# Reading mutations in a minibinder for a PilZ domain protein

The target is a PilZ domain-containing protein from unclassified Acidobacteriota.

Target sequence: MKINSIVIVNLLAPKQRFFGRLQDISTAGVTVRGIDLDAFEDWIENIQGHEESGVQPTTIFFPLHRVEKIILDEGIGAIPSLSNTFLTKVGCSVEDYLE

Starting binder sequence: SLESDIVEIVMEQNRPFLEAEFSEEERALVAKLFGMKVAVAAMKDDLYDKFVAAAGDGAAMQRLFEGMPEEDRRIIQDLFQRAADEVRRRRAAQ

Here is the predicted structure of the unmutated complex.
Amino acid sequence: MKINSIVIVNLLAPKQRFFGRLQDISTAGVTVRGIDLDAFEDWIENIQGHEESGVQPTTIFFPLHRVEKIILDEGIGAIPSLSNTFLTKVGCSVEDYLE
Amino acid sequence: SLESDIVEIVMEQNRPFLEAEFSEEERALVAKLFGMKVAVAAMKDDLYDKFVAAAGDGAAMQRLFEGMPEEDRRIIQDLFQRAADEVRRRRAAQ
Repeated sequence: MKINSIVIVNLLAPKQRFFGRLQDISTAGVTVRGIDLDAFEDWIENIQGHEESGVQPTTIFFPLHRVEKIILDEGIGAIPSLSNTFLTKVGCSVEDYLE
Repeated sequence: SLESDIVEIVMEQNRPFLEAEFSEEERALVAKLFGMKVAVAAMKDDLYDKFVAAAGDGAAMQRLFEGMPEEDRRIIQDLFQRAADEVRRRRAAQ
């Protein structure tokens, strides 16, 4: 798992899935620039509708005790990655939106 | 792959409907859109780990699908129907 990979962070207490670009990982925790996965589709719709006041990425540090696992965003057979889903729907790389 | 993932299982189960309603090109688009919807749904649920574990093994994926709670199968079928409906909407807009 490399810095700047696109990942999904599975969190506990409370349960949450956070999608974004991995900025840092250490024994203290992980820093990700991204969005709550529950907002993924709304984020895309806001971009497509040019709604500037909608869901936007944030940079969050998660202490390690909250981190269940970090999943690399990649395809599973015919199921595309979330990055490819974003690219197909938006027409731009998700990395451009996670600077 | 021979293909083995959940998208192909659901597409095959709906083959009579798909052949009656859509051209070959349109059926490929249904599969693509359905796959994108499954990707988001799987990541919001415990299904991701199960799909990864069964990836590339058609018998394992079939057992996974057949062993799912009926509620989960209904969610997956709804995603398929939404993908098919989107293709119909795009066709109508042409």

Nothing here has been measured: every structure and every effect on binding is a computed prediction.

## 1. D49E/A55G

In the starting binder, our first incumbent, D49 on helix 3 forms a salt bridge with target K69, while loop residue A55 grazes target I76. What happens when D49E/A55G lengthens the acid and removes the alanine's methyl group?

Result: Predicted affinity is lower, and the starting design stays. The candidate has no reliable bound position, so contacts cannot explain the drop. Glycine may loosen the loop, but either mutation could be responsible.

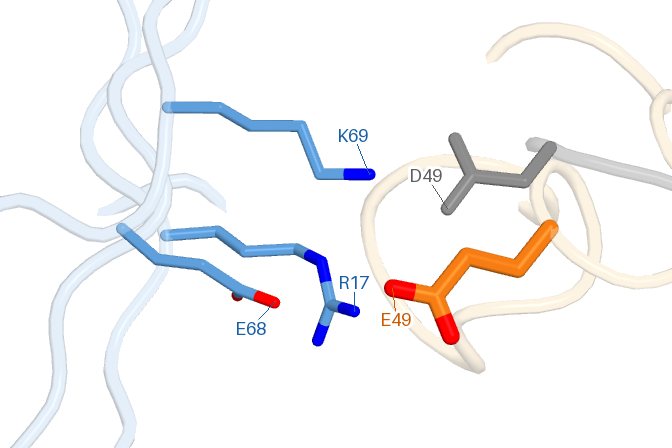
D49E, overlaid on the incumbent's pose near target R17, E68 and K69, with the old side chain gray, the new one orange and target residues blue. Dashes in these pictures mark polar contacts in a single prediction; some don't hold up in repeat predictions, and the text doesn't count them.

## 2. D49I

Can isoleucine, with the mutation D49I, stand in for the binder aspartate that pairs with target K69?

Result: Computed binding goes down, so D49 remains. The candidate's placement on the target is uncertain. Isoleucine is hydrophobic and branches close to the backbone, which may make it an awkward neighbor for the lysine's charged tip.

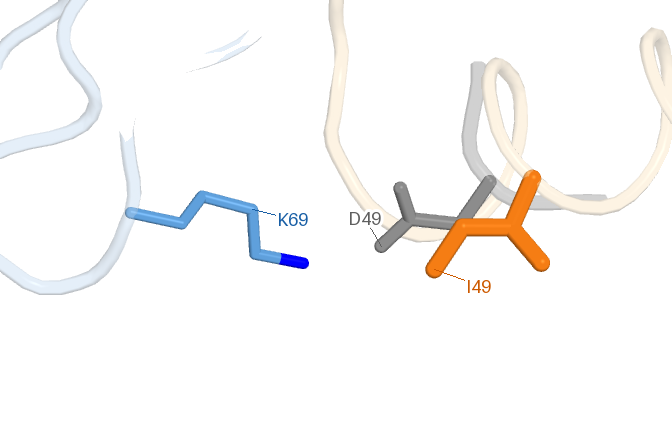
D49I beside target K69.

## 3. V38L/D45T

Binder V38, on helix 2, rests against target I79, while loop residue D45 has no lasting contact with the target. How does V38L/D45T fare, with a longer hydrophobic side chain and one less negative charge?

Result: The modelled interaction gets much stronger, and this candidate becomes the incumbent. L38 still meets target I79, and T45 brushes target R17. Elsewhere, binder M43, K44 and D46 lose their contacts with target L37, D38 and K15, respectively. Leucine's extra reach may fit I79 better, although its effect cannot be separated from that of D45T.

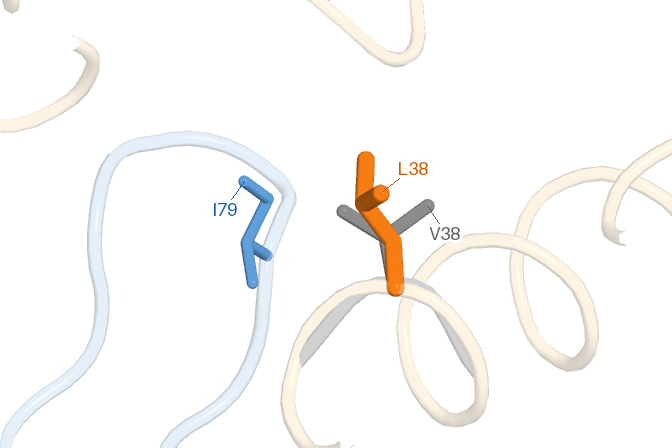
V38L beside target I79.

## 4. D5W/K44E

Binder D5, in the loop before helix 1, lies against target A78 and hydrogen-bonds to its backbone. K44, on helix 2, touches target L37 and makes a backbone hydrogen bond to target R17. What follows when D5W/K44E adds a large ring at one site and reverses the charge at the other?

Result: The pair is strongly disfavored by the calculation and is dropped. No dependable complex emerges. Tryptophan cannot accept a hydrogen bond as aspartate does, and E44 may be repelled by target D38 and E41.

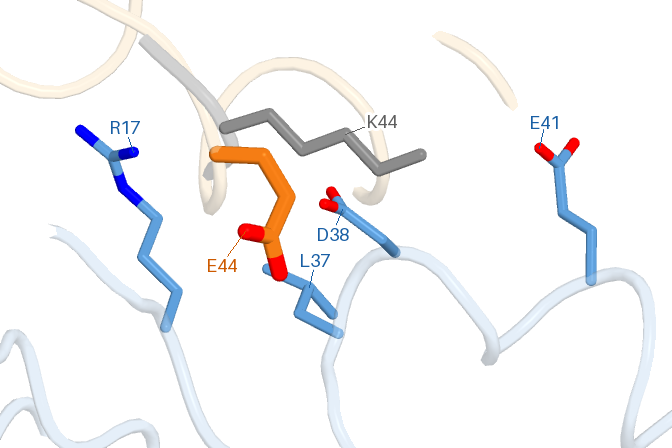
K44E, overlaid on the incumbent's pose, with target R17, L37, D38 and E41.

## 5. K44I/F51Y

Binder K44 contacts target R17 and L37, and F51 on helix 3 leans on target I79. What does K44I/F51Y do by making the first hydrophobic and giving the second a hydroxyl?

Result: Predicted affinity is far lower, leaving the incumbent in place. Without a trustworthy bound structure, the reasons are guesses. Isoleucine removes a positive charge near the target's acids, and tyrosine may bring a polar group into a hydrophobic contact.

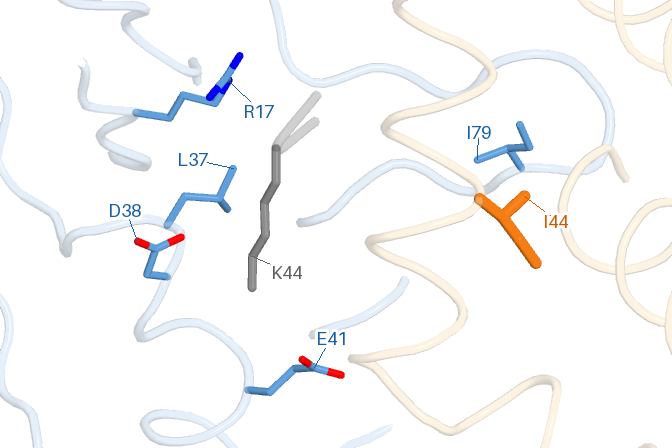
K44I, overlaid on the incumbent's pose, with target R17, L37, D38, E41 and I79.

## 6. L38F/K44R

Binder L38 sits against target I79, and K44 against target L37 and R17. L38F/K44R keeps one hydrophobic and the other positive while enlarging both. How does the interface respond?

Result: Computed binding falls sharply, and neither mutation is kept. The binder cannot be placed with confidence. A rigid phenyl ring may crowd the space by target I79, or arginine's broad tip may fit less well than lysine's.

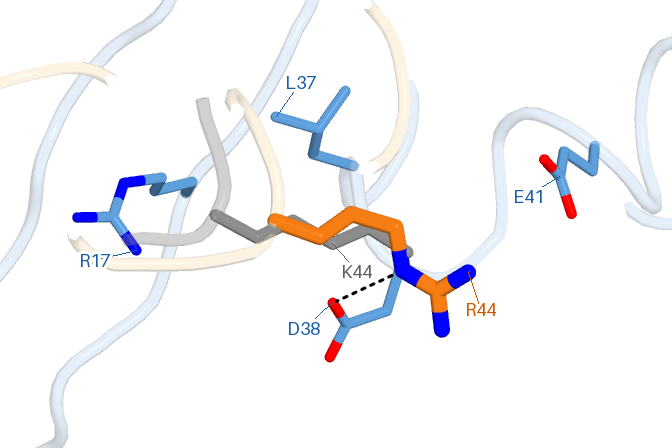
K44R among target R17, L37, D38 and E41.

## 7. D49E/V52A

On binder helix 3, D49 pairs with target K69 and V52 touches target I76. What comes of lengthening one and trimming the other with D49E/V52A?

Result: Predicted affinity is higher, and both mutations join V38L/D45T in the incumbent. E49 keeps the salt bridge and now also lies along target K69, while A52 still reaches target I76. Binder M43 regains target L37, and binder Y48 gains a hydrogen bond to the backbone of target E74.

Glutamate and alanine both suit helices better than the residues they replace, which may help helix 3 settle. D49E also appears in candidate 1, with the opposite outcome, so the accompanying mutations evidently matter.

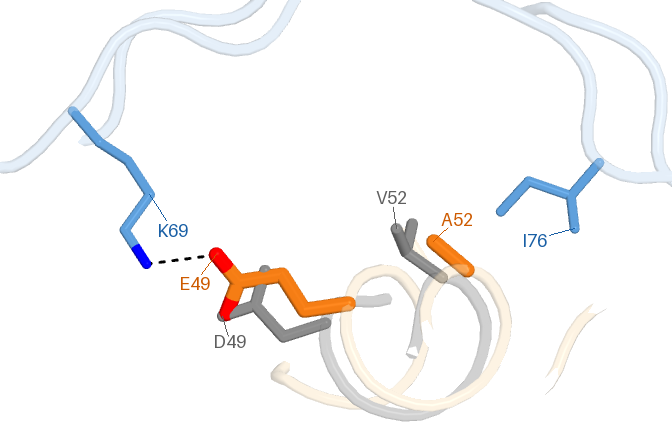
D49E/V52A with target K69 and I76.

## 8. D5Q/I6K

Binder D5 hydrogen-bonds to the backbone of target A78, and I6 on helix 1 touches target I79. How does this stretch respond to D5Q/I6K, which brings in a neutral amide and a positive charge?

Result: The modelled interaction gets much weaker, so the incumbent stands. No convincing bound arrangement is found. Lysine's charge may suit the hydrophobic I79 poorly, and the longer glutamine may miss the backbone hydrogen bond.

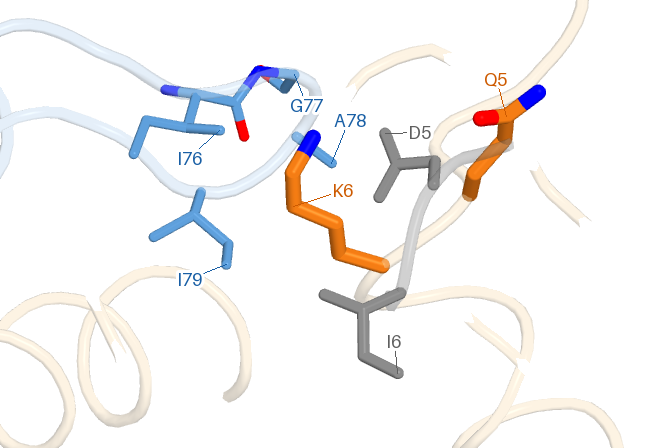
D5Q/I6K along target I76, G77, A78 and I79.

## 9. K44R/A55I

In the incumbent, K44 forms a salt bridge with target E41 besides contacting target R17 and L37. Binder A55 only skims target I76. What is the effect of enlarging both with K44R/A55I?

Result: The calculation strongly disfavors this candidate, which has no reliable pose and is set aside. Both candidates carrying K44R fare badly, suggesting that positive charge alone is not enough at this position. Each has a second mutation, however, so the case against arginine is unproven.

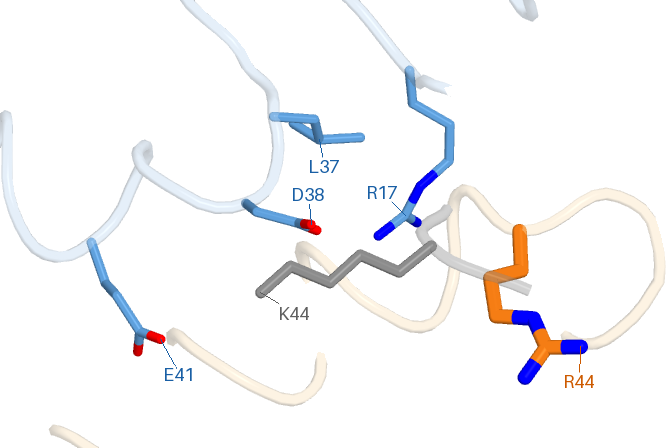
K44R near target R17, L37, D38 and E41.

## 10. K32Q/Y48E

Binder K32, on helix 2, lightly touches target T88. Y48, on helix 3, lies against target I71 and I76 and hydrogen-bonds to the backbone of target E74. Where does K32Q/Y48E take the design?

Result: Computed binding goes far down, and the incumbent is unchanged. The complex is too uncertain to read contacts from. Y48E is the likelier cause, since it replaces a ring between two hydrophobic side chains with a charge, but K32Q may contribute.

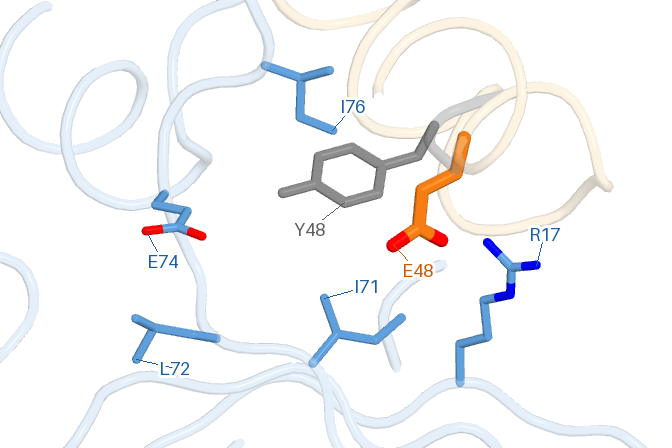
Y48E with target R17, I71, L72, E74 and I76.

## 11. M36Q

M36, on binder helix 2, nestles against target P80, T85 and T88. Does M36Q, similar in length but polar, suit that surface?

Result: Predicted affinity is much lower, and methionine stays. Q36 makes only glancing contact with target P80, T85, T88 and K89. This single mutation suggests that the patch needs flexible hydrophobic bulk, probably because an amide is costly to pull out of water.

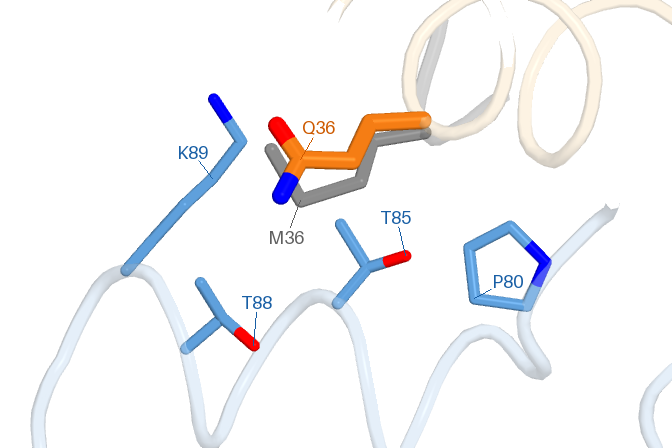
M36Q facing target P80, T85, T88 and K89.

## 12. L38W

Binder L38 contacts target I79. What happens when L38W offers that residue a much larger hydrophobic surface?

Result: The modelled interaction weakens greatly, and leucine is retained. The candidate finds no well-defined position on the target. The space probably has a size limit, a reading that also fits L38F in candidate 6.

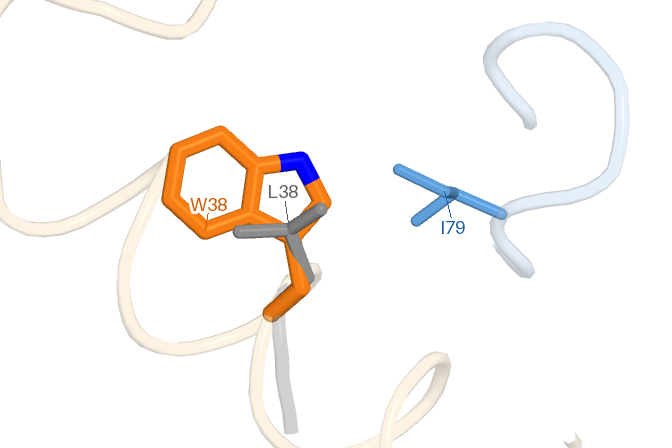
L38W beside target I79.

## 13. Y48L/F51V

Two rings project from binder helix 3: Y48 toward target I71, E74 and I76, and F51 toward target I79. Can the smaller aliphatic side chains of Y48L/F51V do the same work?

Result: This pair is heavily disfavored by the calculation, so both rings stay. No credible complex is predicted. Leucine lacks tyrosine's hydrogen-bonding hydroxyl, and valine may fall short of I79, though their shares of the loss are unknown.

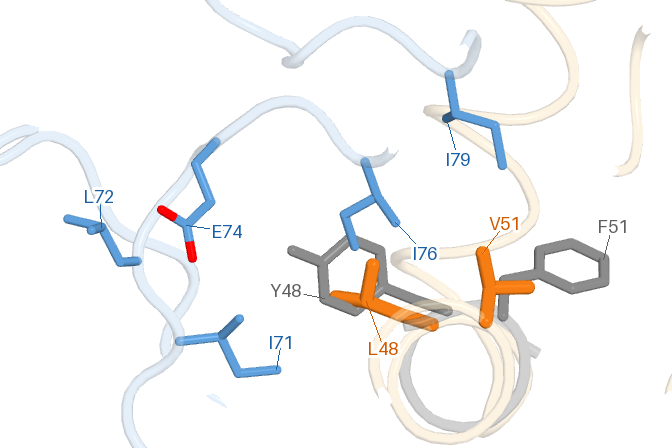
Y48L/F51V with target I71, L72, E74, I76 and I79.

## 14. I6P

Binder I6 begins helix 1 and touches target I79. What does I6P do by introducing proline, whose ring restricts the backbone?

Result: Computed binding goes up substantially, making this the new incumbent. P6 keeps the contact with target I79, binder V7 now reaches I79 too, and binder E49 gains target I71. Proline disrupts the middle of a helix but is often comfortable at its start, where no backbone NH is needed for helical hydrogen bonds. Here it may hold the neighboring residues in a shape that matches the target loop.

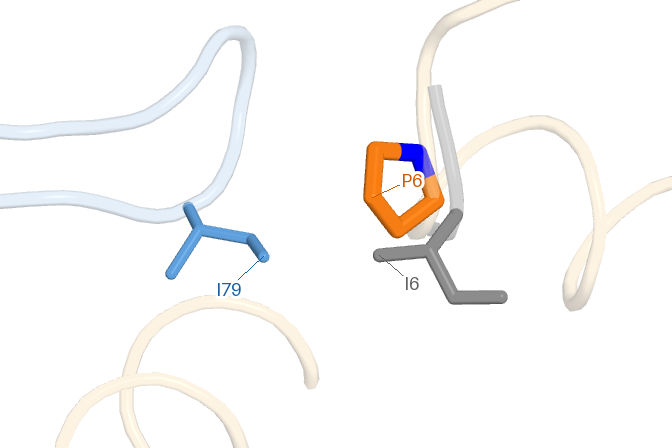
I6P beside target I79.

## 15. L38I/E49H

Binder L38 meets target I79, while E49 lies against target K69 and I71 and forms a salt bridge with that lysine. How does L38I/E49H fare, moving a branch point and exchanging an acid for a ring?

Result: Predicted affinity is far lower, and the incumbent holds. Both new residues keep the same neighbors, but the salt bridge to target K69 disappears. Binder V7 also loses target I79, M43 loses target L37, and D46 loses its salt bridge with target R17. Such scattered losses suggest that one or both new shapes shift the binder's seating.

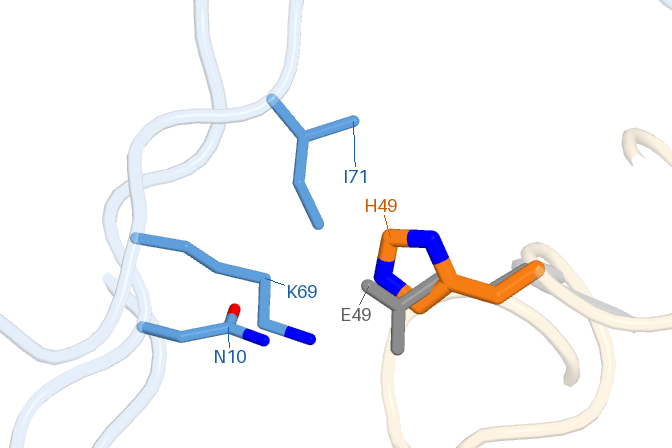
E49H with target N10, K69 and I71.

## 16. T45S/E49G

Binder T45 grazes target R17, and E49 engages target K69 and I71. What happens when T45S/E49G shortens the first side chain and removes the second?

Result: Computed binding is essentially unchanged, and the incumbent is kept. S45 still brushes target R17, while G49 has no persistent target contact. Unless serine compensates, the salt bridge to K69 seems dispensable here. The losses in candidates 2 and 15 may therefore owe more to ill-fitting side chains than to a missing charge.

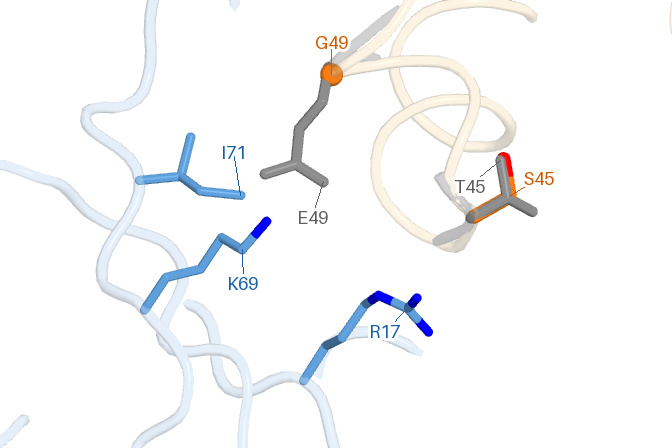
T45S/E49G with target R17, K69 and I71.

## 17. M43V/Y48H

M43, on binder helix 2, reaches among target I8, L37, I71 and L82 and makes a backbone hydrogen bond to target R17. Binder Y48 spans target I71 and I76 and bonds to the backbone of target E74. How do the smaller residues of M43V/Y48H compare?

Result: The modelled interaction gets weaker, and the candidate is not adopted. V43 retains all of methionine's partners except target I71, while H48 keeps only target I76. Binder D46 also loses its salt bridge with target R17. Uncovering I71 and losing the bond to E74 plausibly contribute, though neither mutation is tested alone.

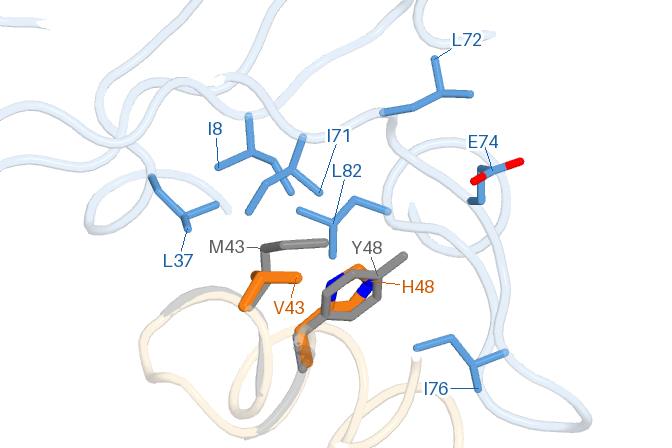
M43V/Y48H with target I8, L37, I71, L72, E74, I76 and L82.

## What the predictions favor

The best design is candidate 14, which carries I6P/V38L/D45T/D49E/V52A and has a far higher predicted affinity than the start.

Final binder sequence: SLESDPVEIVMEQNRPFLEAEFSEEERALVAKLFGMKLAVAAMKTDLYEKFAAAAGDGAAMQRLFEGMPEEDRRIIQDLFQRAADEVRRRRAAQ

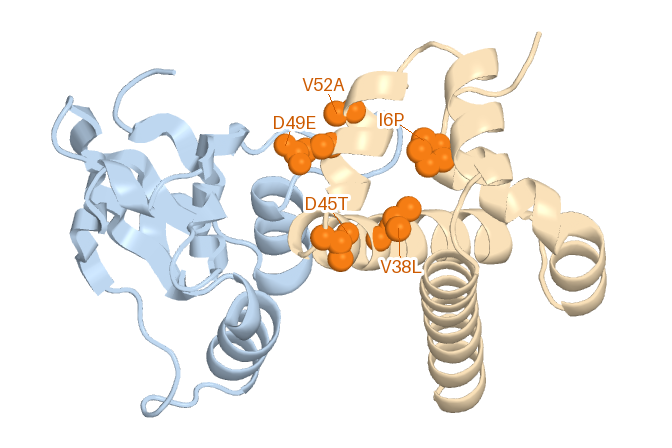
The whole final complex, with the target pale blue, the binder pale orange and side chains that differ from the start as orange spheres.

The predictions favor a binder that surrounds the target loop from I76 to P80 with closely fitting hydrophobic groups. Binder P6, V7, L38 and F51 converge on target I79, while A39 meets target P80 and D5 hydrogen-bonds to the backbone of target A78. Proline at position 6 is the one gain traced to a single mutation. Leucine appears best at 38, where tryptophan is disfavored alone, as are phenylalanine and isoleucine in paired mutations.

Along binder helix 2, the calculation favors flexible hydrophobic residues: M36 against target P80, T85, T88 and K89, and probably M43 among target I8, L37, I71 and L82. Lysine at binder position 44 and tyrosine at 48 each combine packing with polar bonds, and every candidate replacing them has lower predicted affinity, though always with a second mutation present. Binder D46 and E49 pair with target R17 and K69, but the latter pairing looks optional.

The predictions argue against polar or charged groups at the hydrophobic contacts, oversized rings at binder position 38, isoleucine at 49, and trading the rings at 48 and 51 for smaller side chains.